# Fitting a nanobody to a helical face of an armadillo repeat protein

How can a binder cover oily side chains when charged ones lie right beside them? This site on a eukaryotic armadillo/beta-catenin repeat family protein poses that problem. Its helices display leucines, a phenylalanine and a methionine among several arginines, with an aspartate on a nearby loop. Burying nonpolar surface is generally favorable, while burying a charge without a partner is costly.

Target sequence: MGDNLMQQSVSLLQVKDPLFKRMGASRLARFAIDDERRMKIVEIGGAQHLLNMLESARDDRTRKEALKALFAISKSGQDSNLSAN

Starting nanobody (VHH): DVQLVESGGGLVNPGGSLRLSCAASGRTSSIILMGWFRQAPGKEREFVVAISSRGSTADAVSLEGRFTISRDNAKNTVYLQINSLRPEDTAVYYCASNTSEDSAGGFLFGEADYWGQGTLVTVSS

Predicted structure:
């Protein structure tokens, strides 16, 4: 259930259309609610694909979505006030 | 500003095929994404397939390619082709569209700008 949507989100990062990449990144950011989920995203290659998305992005919206998702899955010192994000 | 009307639902036998239509009207030139969701009795609404204004498509990996989206730009209509129908495909099928780039990232969550009323597909046992 959640694993299907996580895999779906990572597969969207690999579609060339930046709209689908942004859809995938946004979903991964929302999945990254605890360390277990964050580790699973990294395990299935989500961090690598998000880095590829960031590197290949040609517009600011796509860069922002990739960065938001990368911060969400790598958070540690980023939860100074509202840790749920 | 955009209206979506689904049609083509009905009762079908297992193993059959069905084509659903979604006609868009209003400010259709602003549509950047269209797609299909479904909601089976007692379940959450789930993503089925989408097509972007550039013609790229993405489908739910769990549906194993049985669902195909296509578009007729002259009619502002997208189609959902459902093959090898199974009883678990029984659901209300919704057409959805997105005209805002700000909300495009949430489409998989059902955060579409516009929704149709749905069309019921029933696969007999």
């Amino acid at each position: 259930m959640g694993d299907n949507l996580m895999q779906q989100s990572v597969s969207l990062l690999q579609v060339k259309d930046p709209l689908f990449k942004r859809m995938g990144a946004s979903r991964l950011a929302r999945f990254a609610i605890d360390d277990e989920r964050r580790m699973k995203i990294v395990e299935i290659g989500g961090a690598q694909h998000l880095l590829n998305m960031l590197e290949s992005a040609r517009d600011d919206r796509t860069r922002k979505e990739a960065l938001k998702a990368l911060f969400a899955i790598s958070k540690s010192g980023q939860d100074s006030n509202l840790s749920a994000n | 500003d955009v209206q979506l009307v689904e049609s083509g639902g009905g009762l079908v036998n297992p193993g059959g095929s069905l084509r659903l239509s979604c006609a868009a009207s209003g400010r259709t030139s602003s549509i950047i994404l269209m797609g299909w969701f479904r909601q089976a009795p007692g379940k959450e609404r789930e993503f089925v397939v989408a097509i972007s204004s550039r013609g790229s498509t993405a489908d739910a990996v769990s549906l194993e390619g049985r669902f195909t989206i296509s578009r007729d730009n002259a009619k502002n209509t997208v189609y959902l082709q459902i093959n090898s129908l199974r009883p678990e495909d029984t659901a209300v099928y919704y057409c959805a569209s997105n005209t805002s780039e700000d909300s495009a990232g949430g489409f998989l969550f059902g955060e579409a700008d516009y929704w149709g009323q749905g069309t019921l597909v029933t696969v007999s046992s």

All structures and binding changes here come from a prediction model and its scoring of the interface, with no laboratory measurement. Residues are numbered sequentially along each chain, not by an antibody scheme. Every edit is in the binder, and each variant is compared with the template, the best design so far.

## L33V/S56I

What happens when L33 in CDR1 shrinks to valine and S56 in CDR2 becomes isoleucine?

Prediction: Computed binding goes up sharply, and this variant becomes the template. V33 keeps the leucine's contacts with target L19, F20 and M23. I56 gives up the serine's hydrogen bond to target D17 and its contact with F20, but still lies against D17. Binder I32 also gains target L19. Branched nonpolar side chains may fit this region better, though the comparison cannot divide the credit.

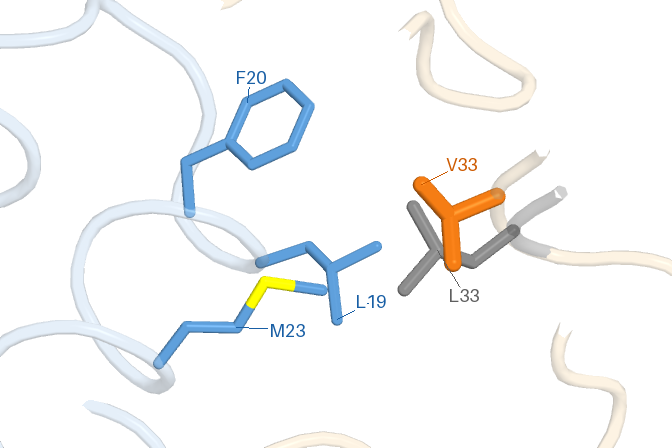
L33V near target L19, F20 and M23, with the old side chain gray, the new one orange and target residues blue. Here and below, any dashes link polar atoms that lie close in one sampled model; the text goes by what most predictions agree on, which may be fewer bonds.

## S52V/G106H

How does the template respond to valine at CDR2 position 52 and histidine at CDR3 position 106?

Prediction: The variant ranks far worse, and the model cannot place it confidently. S52 donates a hydrogen bond to target D17 while resting against F20, and a valine side chain cannot form that bond. G106 has no stable target contact, but replacing a glycine can restrict a loop. Either edit could be responsible.

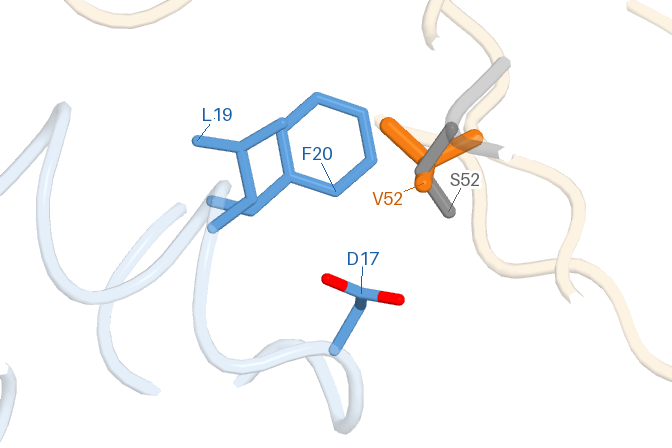
S52V beside target D17, L19 and F20.

## L108K/F109W

What follows from putting lysine and tryptophan at neighboring CDR3 positions?

Prediction: Computed binding drops steeply, leaving no reliable bound arrangement. In the template, L108 covers target L12, F20 and M23, while F109 meets L5, Q8, L12 and R27. Lysine would bring a charge onto nonpolar surface, and tryptophan may need more room than is available. The two effects cannot be separated.

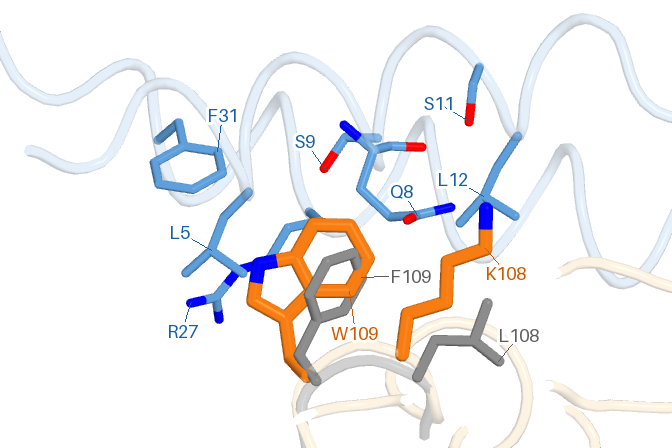
L108K/F109W laid onto the template's pose, near target L5, Q8, L12 and R27.

## D102N/E111R

What if one CDR3 acid becomes neutral and another becomes basic?

Prediction: The variant is greatly inferior by the score, and its placement is uncertain. The template's D102 only grazes target R61, but E111 forms a salt bridge with target R30. Together the edits make CDR3 three charge units more positive opposite an arginine-rich surface, so repulsion is a plausible cause.

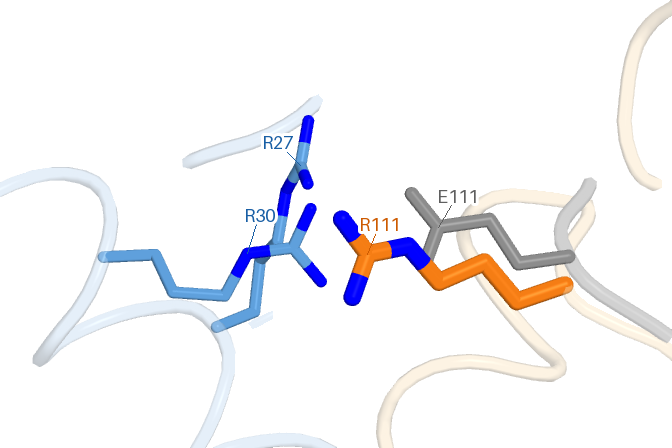
E111R laid onto the template's pose, with target R27 and R30.

## G105F/F107E

How does CDR3 fare with a ring added at 105 and another exchanged for glutamate at 107?

Prediction: It ranks worse. G105 only brushes target M23 and S26, whereas F105 lies against R22, M23, S26 and E65, and binder E101 gains target L19. However, E107 has no lasting contact to replace that of F107 with target M23. Losing this nonpolar pairing may outweigh the additions, or the new ring may itself fit poorly.

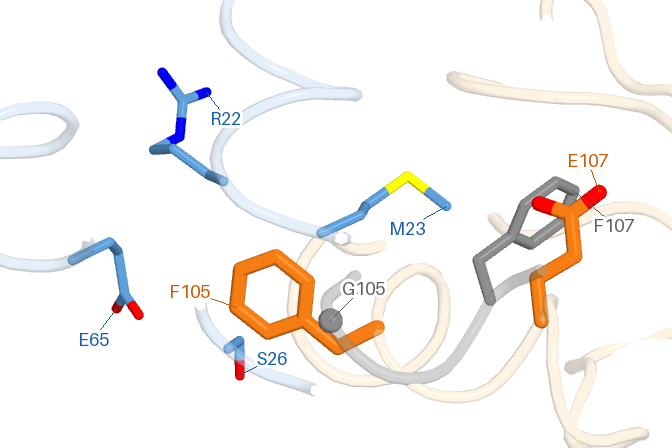
G105F/F107E with target R22, M23, S26 and E65.

## G105L

What does leucine alone do at position 105?

Prediction: Computed binding goes up, and G105L joins the template. Where glycine hardly reaches the target, leucine rests against R22 and S26, although binder V33 loses its contact with target L19. An arginine has a hydrocarbon stem beneath its charged tip, and leucine probably benefits from covering such surface.

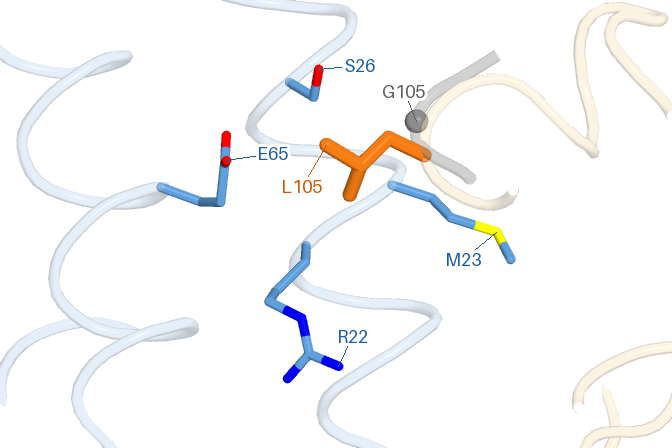
G105L among target R22, M23, S26 and E65.

## R54H/F109Q

What is the effect of histidine at CDR2 position 54 together with glutamine at CDR3 position 109?

Prediction: This variant is inferior by the score. H54 makes a hydrogen bond to target D17, which R54 only skims, and binder V33 regains target L19. Q109 keeps the phenylalanine's contact with target R27 but loses L5 and L12. The neutral amide may offer too little in return for that packing, though the histidine could also contribute.

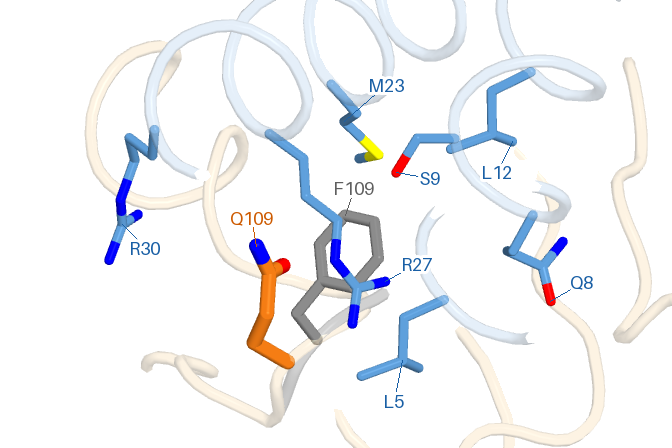
F109Q with target L5, L12, R27 and R30.

## E101R

What does reversing the charge at CDR3 position 101 do?

Prediction: Computed binding goes down by a wide margin, and no dependable complex emerges. The template's E101 forms a salt bridge with target R22 and lies against target R61. Arginine would remove that bridge and set a positive charge beside two others, a likely explanation for the loss.

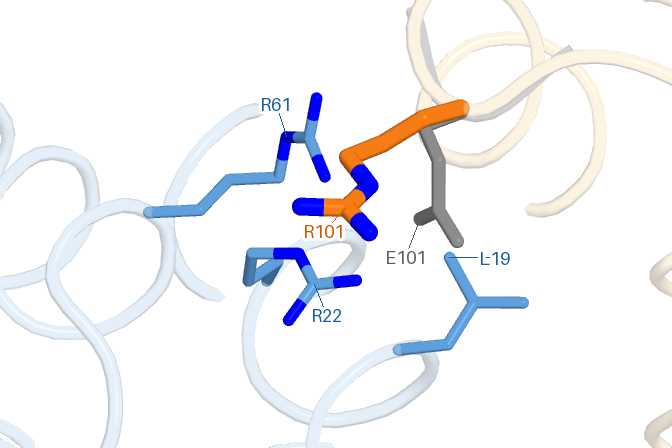
E101R laid onto the template's pose, near target L19, R22 and R61.

## E101D/F107M

How do two mild CDR3 edits, a shorter acid and a flexible nonpolar side chain, compare with the template?

Prediction: The pair ranks worse. D101 keeps the salt bridge to target R22 and adds one to R61, while M107 meets target M23 as phenylalanine does. Binder V33 gains target L19 and binder L108 gains target R27, but the bridge from binder E111 to target R30 disappears. These contacts do not clearly explain the decline.

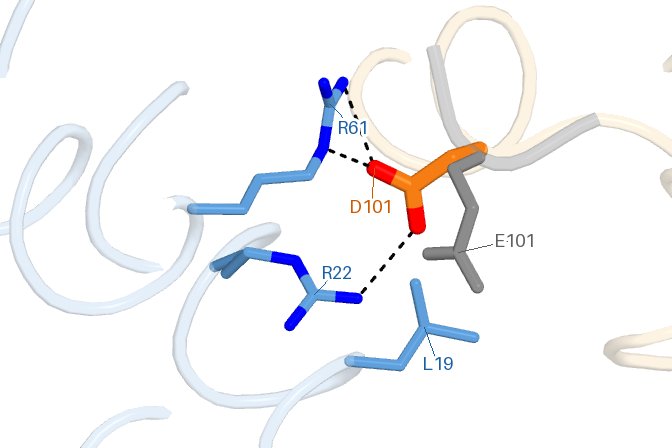
E101D with target L19, R22 and R61.

## S52L

What happens when CDR2 position 52 alone changes from serine to leucine?

Prediction: By the score the variant is far inferior, with no trustworthy placement on the target. Leucine lacks the hydroxyl that bonds to target D17 and needs more space beside F20. This isolated edit suggests that the position wants a small hydrogen-bond donor, which also fits the outcome of S52V/G106H.

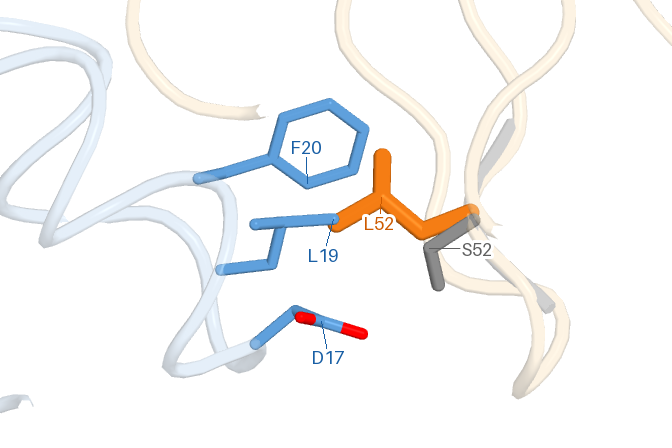
S52L laid onto the template's pose, beside target D17, L19 and F20.

## A50I/E101L

What comes of isoleucine at CDR2 position 50 and leucine at CDR3 position 101?

Prediction: The variant ranks much worse, and the model settles on no convincing complex. A50 already touches target F20, so isoleucine may crowd the ring. Leucine cannot preserve the salt bridge from binder E101 to target R22. Lost charge pairing would agree with E101R, but neither edit is isolated here.

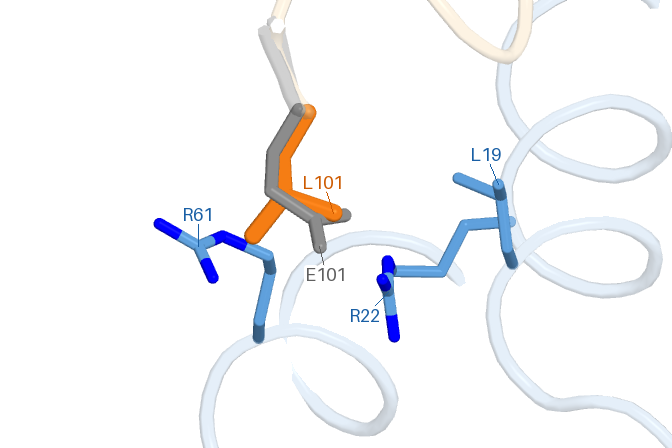
E101L laid onto the template's pose, near target L19, R22 and R61.

## E101D/L105G

What if aspartate at 101 is combined with a return to glycine at 105?

Prediction: Computed binding falls a long way. D101 again bridges to target R22 and R61, and binder V33 regains target L19. G105, however, only skims target M23, S26 and R27, without the leucine's packing against R22 and S26. Given the result of G105L alone, removing the leucine probably accounts for much of the fall.

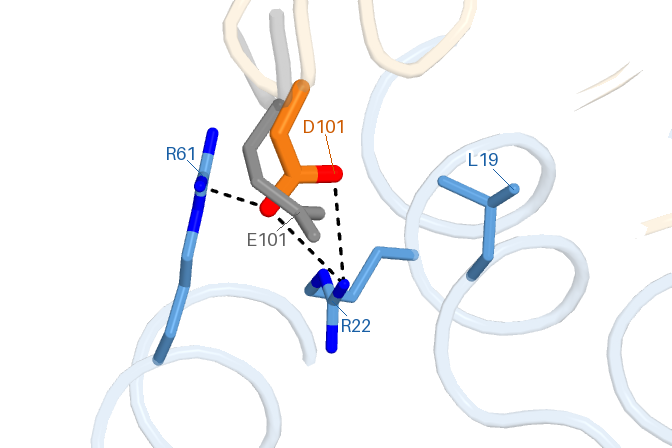
E101D beside target L19, R22 and R61.

## T57Q

What does a longer polar side chain do at CDR2 position 57?

Prediction: The variant ranks about level with the template, which is kept. Threonine and glutamine both make only glancing contact with target V15 and F20. The position seems too peripheral for this exchange to matter.

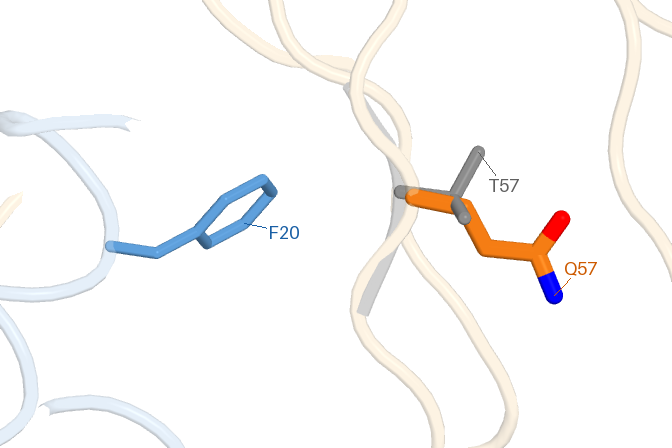
T57Q near target F20.

## D59L

What follows when CDR2 position 59 trades its acid for leucine?

Prediction: Computed binding is essentially unchanged, and the template stays. Both residues make a backbone hydrogen bond to target Q8. A bond made by the main chain can survive a change of side chain, which probably explains the tolerance.

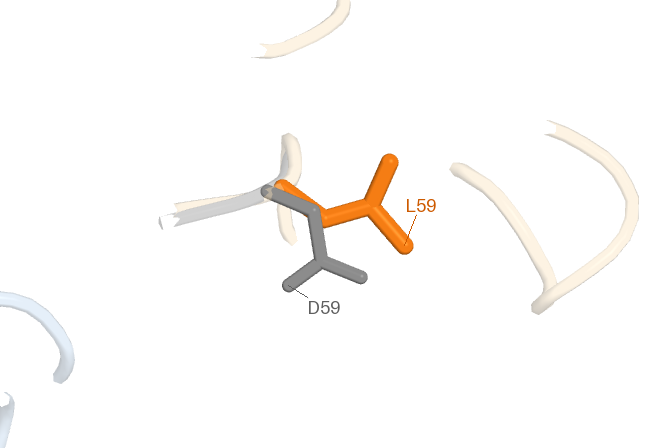
D59L, with no target residue close enough to be drawn.

## R54A/E101D

How does aspartate at 101 fare alongside alanine at CDR2 position 54?

Prediction: The score is about the same, so neither edit is adopted. R54 only brushes target D17 and P18, and A54 still grazes D17. D101 bridges to both target R22 and R61. Unless the edits cancel, either acid serves at 101, which points to F107M and L105G as the costly partners in the earlier E101D variants.

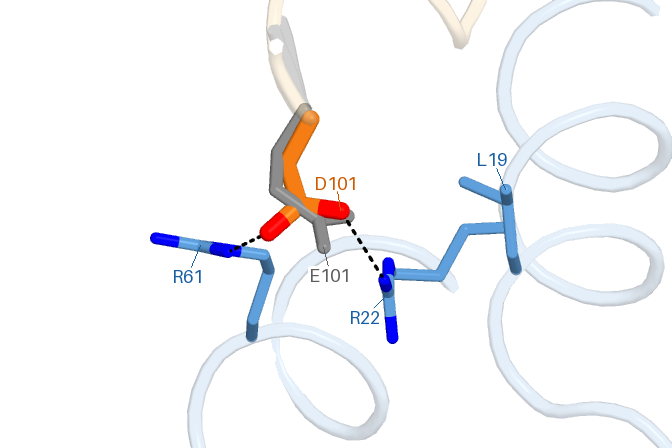
E101D shown with target L19, R22 and R61.

## I32A/F109E

What results from alanine at CDR1 position 32 and glutamate at CDR3 position 109?

Prediction: The variant is superior by the score and becomes the template. A32 keeps only a faint contact with target L19, which binder E101 now touches. E109 gives up target L5 and L12 but still lies against R27 and forms salt bridges with R27 and R30. Glutamine cannot make such bridges, so charge may repay the lost packing, though I32A could share the credit.

Elsewhere, binder E111 loses its bridge to target R30, and framework V61 loses its packing against target Q8. Binder R54 gains a salt bridge to target D17 while coming close to the like charge of target R22.

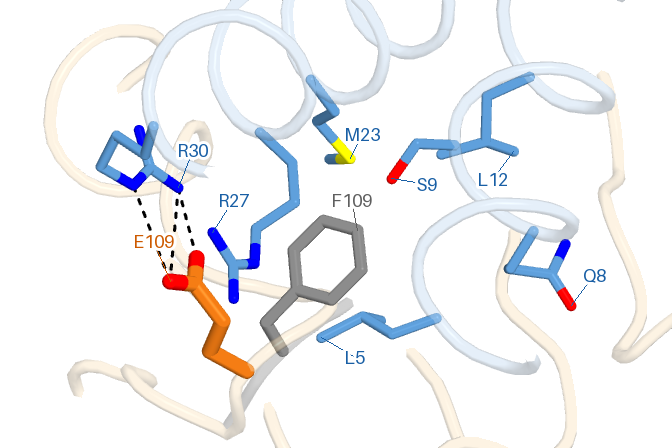
F109E with target L5, L12, R27 and R30.

## A50G/G106S

What happens when CDR2 position 50 loses its methyl group and CDR3 position 106 becomes serine?

Prediction: Computed binding goes down. G50 hardly reaches target F20, which alanine rests against, while S106 only grazes target R30, as glycine does. In the framework, binder V61 gains packing against target Q8 and binder F47 loses it. A small gap beside F20 is a plausible cause, although serine may also constrain CDR3.

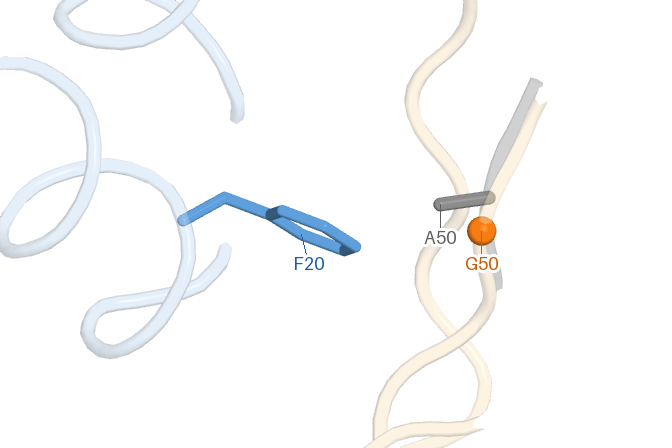
A50G beside target F20.

## I56S

What does restoring the starting serine at CDR2 position 56 do?

Prediction: The variant ranks far worse. S56 touches target D17 and F20 without recovering its original hydrogen bond. Binder L108 gains target M23, but V33 loses target F20, F107 loses target M23, and V61 loses its backbone bond to target Q8. Isoleucine therefore seems to help seat the whole interface, more than its own contact with D17 would suggest.

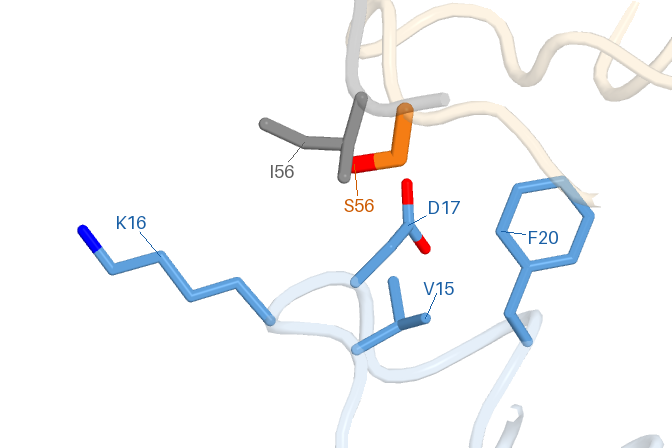
I56S near target V15, K16, D17 and F20.

## What this target wants from a binder

The best design carries I32A/L33V/S56I/G105L/F109E. It ranks far better than the start, and its predicted interface is confident.

Final sequence: DVQLVESGGGLVNPGGSLRLSCAASGRTSSIAVMGWFRQAPGKEREFVVAISSRGITADAVSLEGRFTISRDNAKNTVYLQINSLRPEDTAVYYCASNTSEDSALGFLEGEADYWGQGTLVTVSS

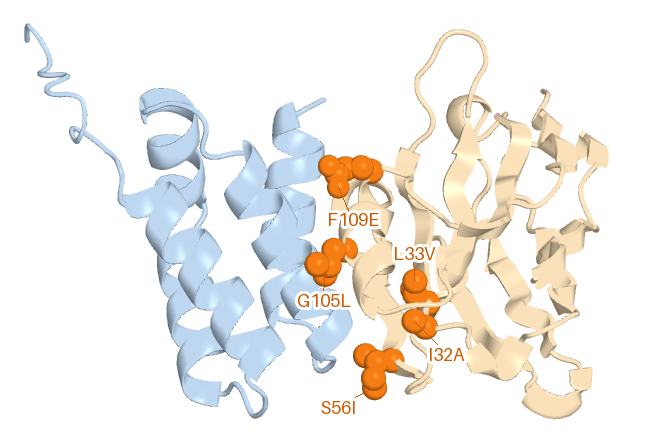
The final complex, with the target pale blue, the binder pale orange and side chains that differ from the start as orange spheres.

The predictions favor closely fitted nonpolar cover for target F20 and M23, supplied by binder V33, A50, A58 and F107, with binder L108 over target L5, Q8 and L12. Beside target D17, they favor a small hydrogen-bond donor at binder position 52 and isoleucine at 56. Leucine at 105 suits target R22 and S26. Single edits support these last three choices.

Acids are favored opposite the target's arginines: glutamate or aspartate at binder position 101 for R22 and R61, supported by binder D102, and probably glutamate at 109 for R27 and R30. Binder positions 57 and 59 tolerate the edits tried.

The predictions argue against positive charge at 101, a bulky nonpolar residue at 52 and serine at 56. With less certainty, because the edits come in pairs, they also discourage glycine or isoleucine at 50, charge at 107 or 108, replacing F107 with methionine, and removing the acids at 102 and 111 together.